Editing a Helical Minibinder Against Dihydrofolate Reductase, Trial by Trial

The target is dihydrofolate reductase from an unclassified Paenibacillus, an enzyme that makes tetrahydrofolate for the cell. The binder is a 91-residue helical minibinder. Structures and outcomes alike are computed, not measured: when this document speaks of better or worse binding, it reports a model's prediction.

Target sequence: MITMIACMDRDRLIGRGNDLPWKLPEDMSYFKERTMGKTVLMGRKTFESFGSRPLKNRRNVILTRDAGFTPEGAETVHSLDEALQLEPAGEELMVIGGEQIYELLLPHADCLLLTEIDASFGGGDAFFPSFREEEWRLADSYPGKGDEKLGVAYRFNRYERVKD

Starting binder sequence: SEVEEKAFLELAEAVAKNPDDEDEIDELIQYFVDKYGLDREKLENFIENAMYMADLLDMTLEEYVKQAIEQQRRKKDDKDDKDDKDDKDDQ

Structure prediction before any mutation:
Amino acid sequence: MITMIACMDRDRLIGRGNDLPWKLPEDMSYFKERTMGKTVLMGRKTFESFGSRPLKNRRNVILTRDAGFTPEGAETVHSLDEALQLEPAGEELMVIGGEQIYELLLPHADCLLLTEIDASFGGGDAFFPSFREEEWRLADSYPGKGDEKLGVAYRFNRYERVKD
Amino acid sequence: SEVEEKAFLELAEAVAKNPDDEDEIDELIQYFVDKYGLDREKLENFIENAMYMADLLDMTLEEYVKQAIEQQRRKKDDKDDKDDKDDKDDQ
């Protein structure tokens, strides 16, 4: 089972550069809860945004074409086919970003865990791929508790791929 | 810069010691802005991001900031990405 997890604004902004317009502690807790003990798949830029540190208690795997990239505490794969072979039997493969990795894996994903912020911040450099709503069913949705600094509402949405 | 790195470390120490003392943190930020001409918004964004990243990585704020500074220094020292290795550093 392949699950993509992201936090995005109304325009699908996910940019993890130095200056995201939000920091959401509730989303951080949700992310940790959903990824803990699982295999997490990410691009090199996402790994580097973590200071090149693996997320603890998770199997960290980086999808990159750079065969010379040897990250400490993480594994590498070099193609979509290798990434798809990571899917453990009866377990989730968690796709955690960035933009290019989400784009590559979206056709193969079974589930989307999207924290959707009801605002448009602008100024980002990375976005979650658009997806067709007829291909995805909103299976669960609940509001976030709120965040005083953010000042706008957000929801935790789970989408499941529609099967014919 | 060294003065920015000093400010980052002092902010991290202050937040770690008493995270609820917003007045102390604000006074320290203002001190660095007034004395060294540092960008207030940059300092505020730095500490907010550092708190977020330390939580993500299950690190203390001080550990994160020290490692982030050291990684930036090594990246600066290694920015010459030529094929040849520096033989001095191999000893």

In the starting model, two binder helices do most of the work. On helix 3, E48, N49 and Y52 lie against target K23, and Y52 also reaches M28. M53 and L57 pack on F50, with L57 also touching R53, while L56 sits among M28, F31, F50 and L55. D55 pairs its negative charge with K32 and adds a backbone hydrogen bond to it. Just past the helix, D58 forms a salt bridge with K32 and a backbone hydrogen bond to K56. On helix 4, Q67 hydrogen-bonds to R53, and the side chain of Q71 bonds to the backbone of G51.

Each trial changes the best design so far, called the incumbent. An edit is written as the old residue, its position in the binder and the new residue, so Y52Q replaces tyrosine 52 with glutamine.

Trial 1. The edit is Y52Q + L57D. Y52 packs on K23 and M28, and L57 on F50 and R53. What happens when both become more polar?
Prediction: the change is computed to be highly unfavorable, and the incumbent stays. The model finds no dependable placement for the variant, so there are no new contacts to read. A likely factor is that a charged aspartate suits the nonpolar ring of F50 poorly.

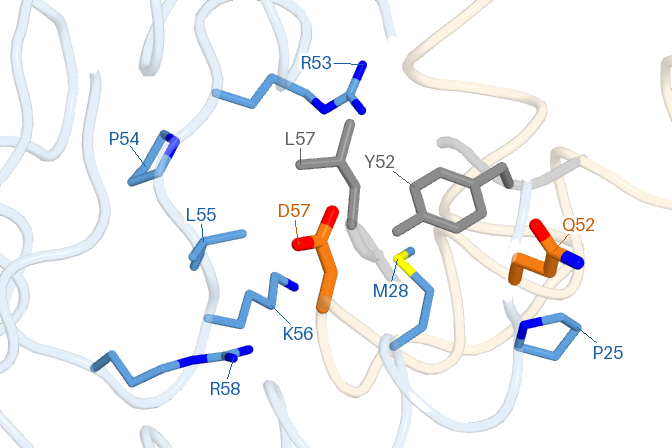
Close-up of Y52Q and L57D near target residues M28, R53 and L55, with old side chains gray, new ones orange and the target's residues blue. In every panel, a dashed line is a polar contact in that particular model; a bond that most other predictions lack is treated as absent in the text.

Trial 2. The edit is L57Y + D58Q. L57 again packs on F50 and R53; D58 holds its salt bridge with K32 and its backbone bond to K56. Can a larger ring and an uncharged amide fill these places?
Prediction: predicted affinity decreases by a large margin, and neither edit is kept. Once more the pose is too uncertain to interpret. Glutamine carries no charge to pair with K32, which may be part of the cost.

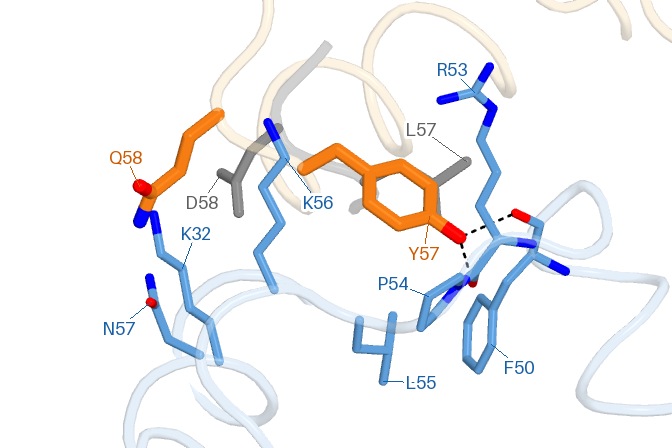
Close-up of L57Y and D58Q with target residues K32, F50, R53 and K56.

Trial 3. The edit is N45K + M51L + D55E + Q67L. N45 and M51 have no steady target contact, D55 bonds with K32 in two ways, and Q67 hydrogen-bonds to R53. What does the set do together?
Prediction: the modelled interface improves, and all four edits are carried forward. E55 keeps both links to K32 and now packs on M28, while L67 packs on G51 and R53. The pose shifts, E48 leaves K23 and L56 leaves L55. Extra nonpolar contact may help, but the edits are not separated, and K45 and L51 still touch nothing steadily.

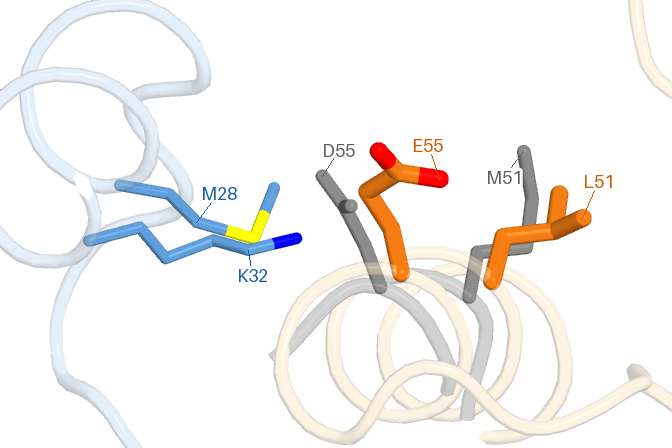
Close-up of M51L and D55E with target residues M28 and K32.

Trial 4. The edit is E22P + D58N. E22, on helix 2, only grazes K149; D58 pairs with K32 and both packs on and backbone-bonds to K56. Does asparagine, so close to aspartate in size, serve as well?
Prediction: the pair is predicted to be severely damaging, and the incumbent remains. No trustworthy pose emerges. Loss of the negative charge facing K32 is a plausible reason, though proline placed in a helix could also contribute.

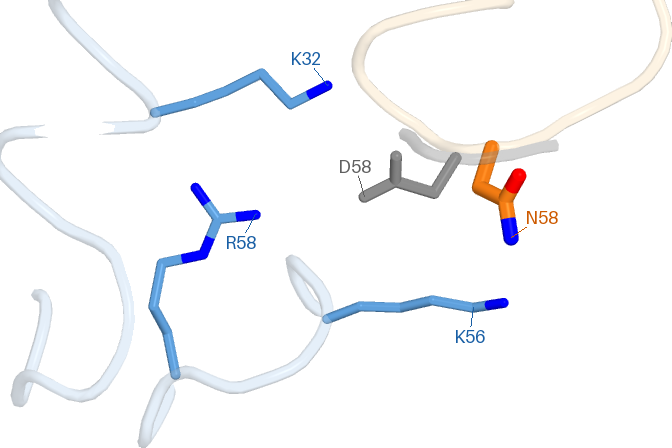
Close-up of D58N with target residues K32, K56 and R58.

Trial 5. The edit is D87S + D89K, in the C-terminal tail. D87 brushes R65 and D89 brushes Q100. Does it matter if these two negative charges go?
Prediction: the swap is predicted to be tolerated, with essentially no change, so the incumbent stays. S87 now skims K45 and K89 skims N18. Contacts this light, before and after, fit a neutral result.

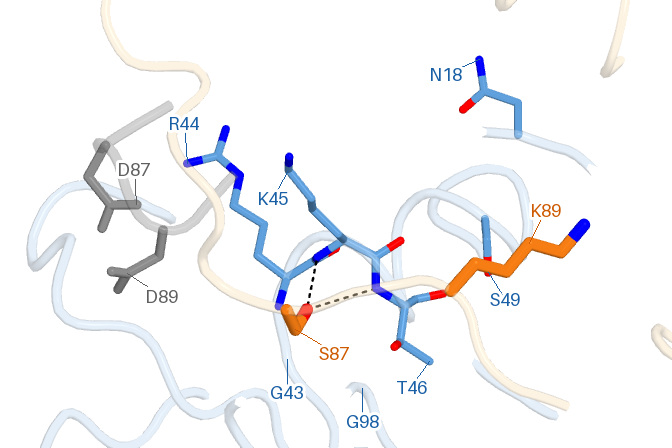
Close-up of D87S and D89K with target residues N18, R44, K45 and G98.

Trial 6. The edit is E22D + K75R. E22 lightly meets K149, and K75, on helix 4, lightly meets N18. What follows when each charge is kept but the side chain changes?
Prediction: predicted affinity holds about level, and the edits are not adopted. D22 and R75 make the same slight contacts as their predecessors, as might be expected when charge is conserved.

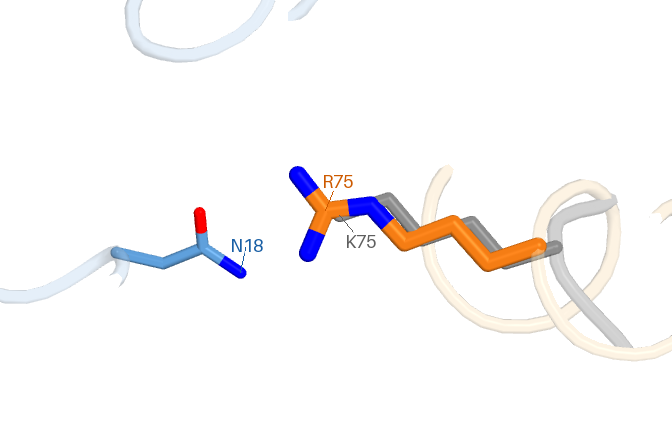
Close-up of K75R with target residue N18.

Trial 7. The edit is D58E + D90E. D58 has its salt bridge with K32 and its contacts with K56; D90 is marginally in touch with K45. Is one acid as good as another here?
Prediction: the modelled interface deteriorates, and the incumbent holds. The pose shifts. E58 keeps the packing and backbone bond at K56 but loses the salt bridge with K32, and E90 has no steady contact. Glutamate's greater length may suit the K32 pairing less well.

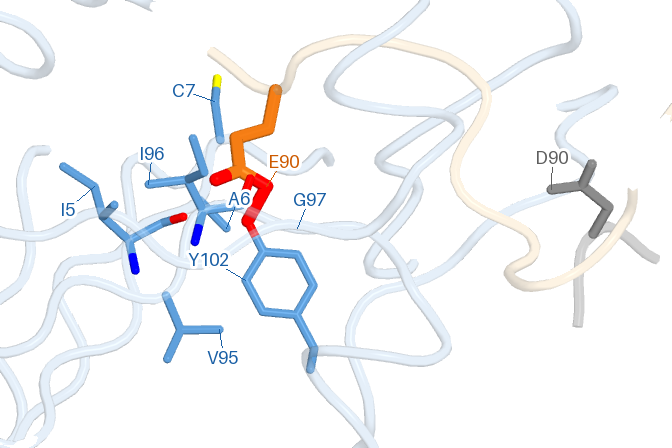
Close-up of D90E with target residues C7, I96, G97 and Y102.

Trial 8. The edit is E22F + L67Y. E22 still has only its faint contact with K149, while L67 packs on G51 and R53. How does a pair of aromatic rings fare?
Prediction: the change is computed to be unfavorable, and L67 and E22 remain. Y67 keeps both packing partners and adds a side-chain hydrogen bond to the backbone of G51. M59 gains packing on R53, F22 touches nothing steadily, and the pose moves. These contacts do not explain the loss.

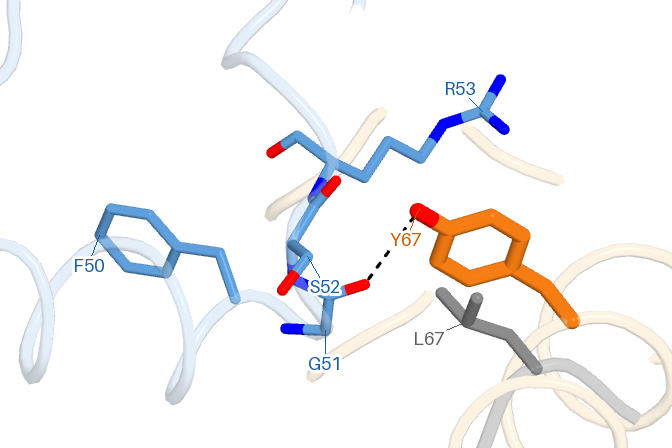
Close-up of L67Y with target residues F50, G51, S52 and R53.

Trial 9. The edit is E48Y + N49Q + K75L + Q91Y. E48 forms a salt bridge with K149, N49 packs on K23, and K75 and Q91 have slight contact with N18 and K45. What do four changes at the rim do?
Prediction: predicted affinity decreases greatly, and none of the four is kept. The variant has no reliable modelled placement. Tyrosine at 48 cannot replace the charge facing K149, one possible reason among several.

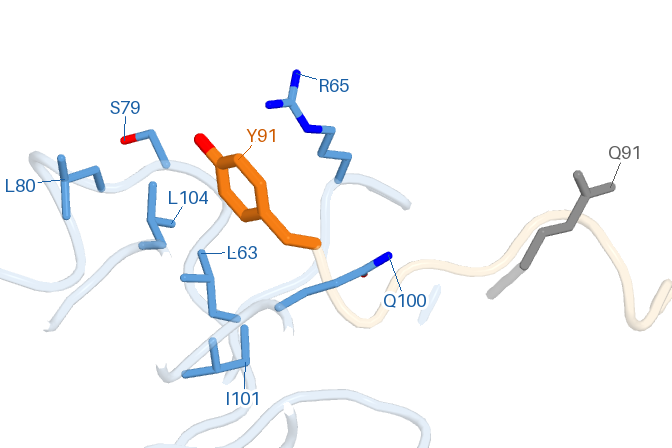
Close-up of Q91Y with target residues L63, R65, Q100 and L104.

Trial 10. The edit is L56F + Q71M. L56 packs on M28, F31 and F50, and Q71 packs on G51. Is there room for a bulkier pair?
Prediction: the pair is predicted to be advantageous, and both edits join the incumbent. F56 keeps its three partners and adds L55, while M71 stays on G51. As the pose shifts, Y52 reaches L24 and M59 reaches R53, though M53 leaves F50. A larger aromatic side chain among nonpolar neighbors is a reasonable explanation, but M71 may share the credit.

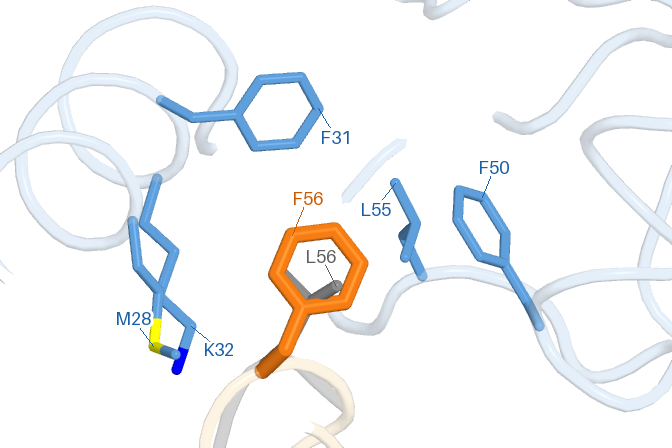
Close-up of L56F with target residues M28, F31, F50 and L55.

Trial 11. The edit is E55Y + F56Y + M71F + D90E. E55 packs on M28 and backbone-bonds to K32, F56 fills the M28, F31, F50 and L55 pocket, M71 packs on G51, and D90 lightly meets several residues, including R65. Do more rings help?
Prediction: the set is computed to be strongly unfavorable, and the incumbent is unchanged. No pose can be relied on. The hydroxyl that F56Y brings to a nonpolar pocket may contribute, but four edits are mixed here.

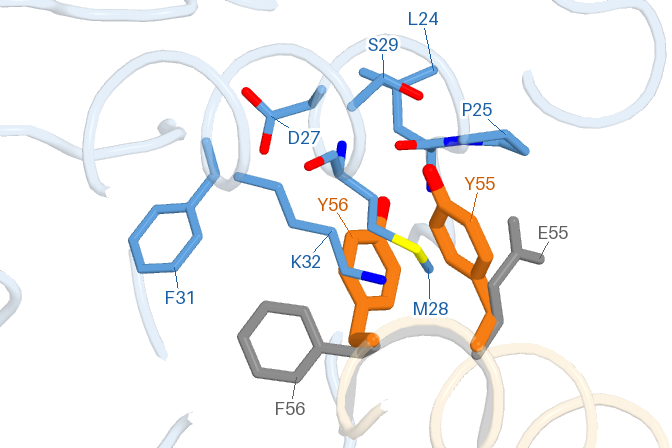
Close-up of E55Y and F56Y with target residues P25, M28, F31 and K32.

Trial 12. The edit is M59D + L67Q. M59 packs on R53, and L67 on G51 and R53. Would polar side chains do better beside an arginine?
Prediction: the modelled interface deteriorates, and both old residues stay. D59 does form salt bridges with R53 and K56, and M71 gains S52 in a shifted pose, but Q67 retains only R53. The lost nonpolar packing may outweigh the new charge pairs.

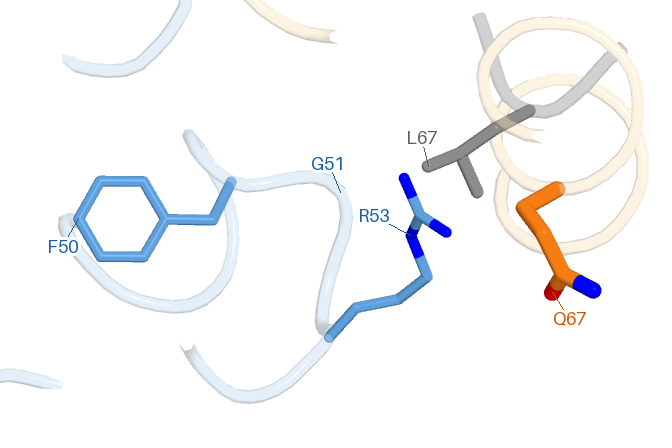
Close-up of L67Q with target residues F50, G51 and R53.

Trial 13. The edit is A12G + N49D. A12, on helix 1, has no steady target contact; N49 packs on K23. What does a negative charge at 49 bring, with target D19 also in the area?
Prediction: predicted affinity increases, and both edits are carried forward. D49 forms a salt bridge with K23 and packs on L20, despite lying near the like charge of D19. The pose shifts, M53 packs on L20, and K45 comes close to the like-charged K23. The attraction to K23 is a likely benefit; what G12 does, still out of contact, is unresolved.

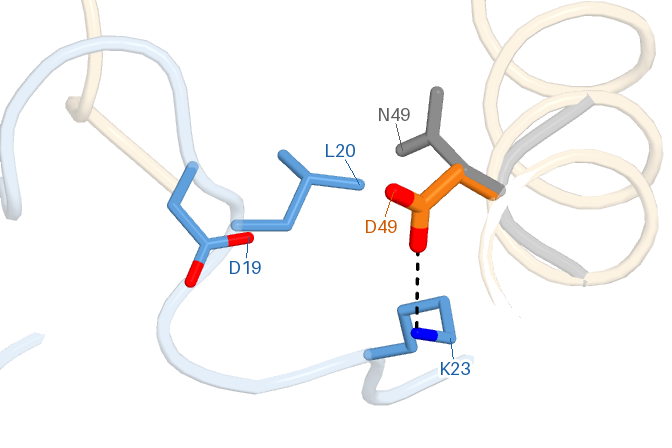
Close-up of N49D with target residues D19, L20 and K23.

Trial 14. The edit is Y52F + F56H + D83E + D84E. Y52 packs on K23, L24, P25 and M28, and its side chain bonds to the backbone of L24. F56 fills its pocket, and D83 and D84 just reach Q100 and K45. How much rests on the two rings?
Prediction: the combination is predicted to be very damaging, and the incumbent stands. The model commits to no pose. Phenylalanine lacks the hydroxyl needed for Y52's bond to L24, a possible part of the loss.

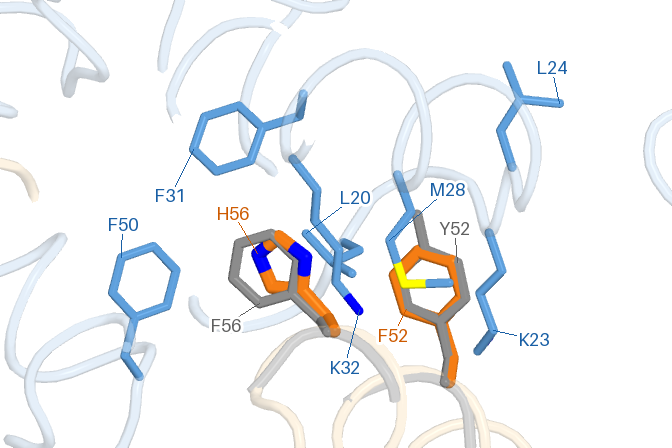
Close-up of Y52F and F56H with target residues L24, M28, F31 and F50.

Trial 15. The edit is E48D + D90A. E48 has slight contact with K23 and K149, and D90 with F31. Does trimming both matter?
Prediction: there is no real change in predicted affinity, and the incumbent stays. D48 still skims K23, and A90 packs on I14 with a backbone-to-backbone hydrogen bond. The pose shifts, D58 gains a salt bridge with R58, and K45 moves off K23. Why these gains bring no benefit is not clear from the contacts.

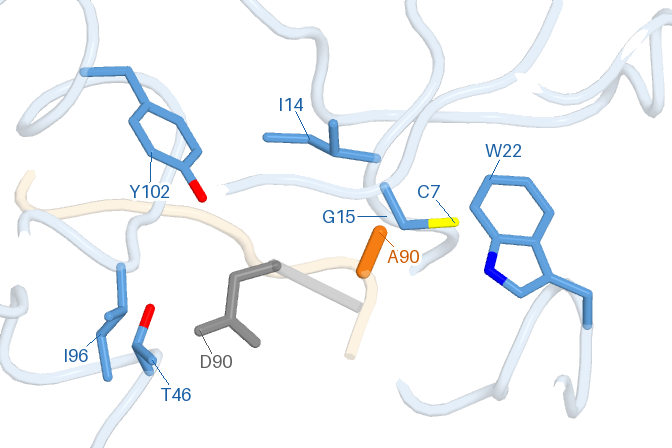
Close-up of D90A with target residues C7, I14, W22 and Y102.

Trial 16. The edit is E55Y + D89Y. E55 packs on M28 and backbone-bonds to K32, and D89 packs on P21. Can two tyrosines find better partners?
Prediction: the pair is computed to be markedly unfavorable, and neither edit is kept. Yet Y55 keeps the old contacts and adds a hydrogen bond to S29, Y89 packs on L63, T64, R65 and L104 with a backbone bond to Q100, and Y52 reaches L20. The pose has shifted, and the contact list does not account for the drop.

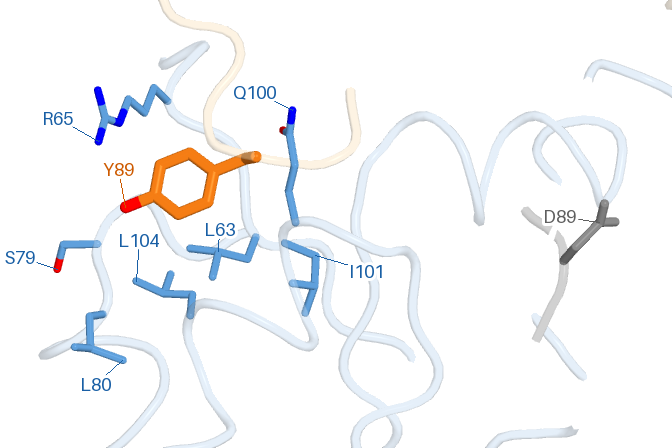
Close-up of D89Y with target residues L63, R65, Q100 and L104.

Trial 17. The edit is F56M + M71G. F56 packs on M28, F31, F50 and L55, and M71 on S49 and G51. What if the ring gives way to a flexible chain and M71 to no side chain at all?
Prediction: the modelled interface deteriorates sharply, and the incumbent stays. M56 keeps M28 and F31 but loses F50 and L55, and G71 touches nothing steadily. M53 gains F50, while D58, L67 and K75 each lose a contact. Lost nonpolar surface is the likely reason, shared between the two edits.

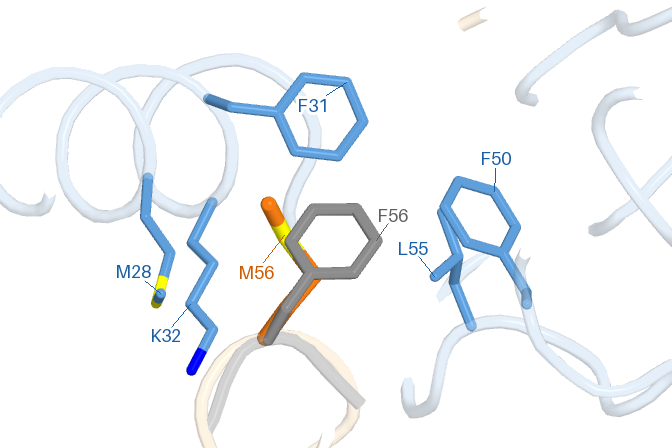
Close-up of F56M with target residues M28, F31, F50 and L55.

The overall best is therefore the incumbent from trial 13, carrying A12G, N45K, N49D, M51L, D55E, L56F, Q67L and Q71M. It is predicted to be far better than the start, with a confidently modelled interface. In it, K45 also forms a salt bridge with D19, and K75 hydrogen-bonds to N18.

Final binder sequence: SEVEEKAFLELGEAVAKNPDDEDEIDELIQYFVDKYGLDREKLEKFIEDALYMAEFLDMTLEEYVKLAIEMQRRKKDDKDDKDDKDDKDDQ

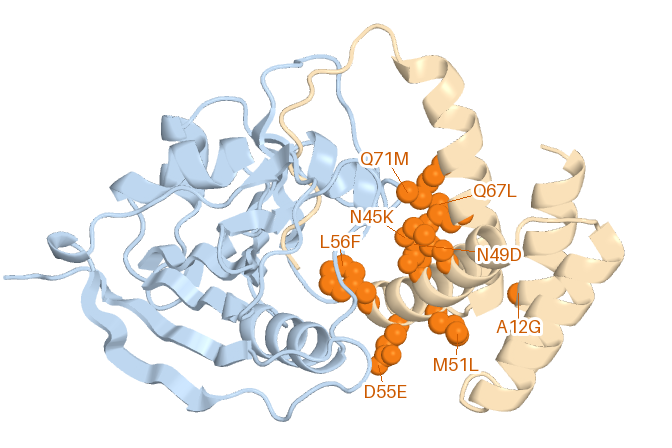
The whole final complex, with the target pale blue, the binder pale orange and the side chains that differ from the start shown as orange spheres.

What does this target want from a binder? The predictions favor a nonpolar center framed by well-placed charges. Position 56 appears to want phenylalanine, set among M28, F31, F50 and L55; tyrosine, histidine and methionine all appear in strongly unfavorable sets. Leucine suits 57, where aspartate and tyrosine fare badly, and 67, where tyrosine and glutamine do. Methionine seems suitable at 59 and 71. Tyrosine is favored at 52, where neither glutamine nor phenylalanine replaces it.

Among the charges, aspartate at 58 is the most consistent: asparagine, glutamine and even glutamate all come with losses, which fits a need for a short acid near K32. Glutamate at 55 is favored over tyrosine, and aspartate at 49 answers K23. Helix 2 and the tail tolerate some small changes, so they offer less to gain.

The predictions advise against polar groups in the central pocket, uncharged stand-ins at 58, and counting contacts as proof of improvement. Every trial joined at least two edits, so these lessons about single positions remain inferences.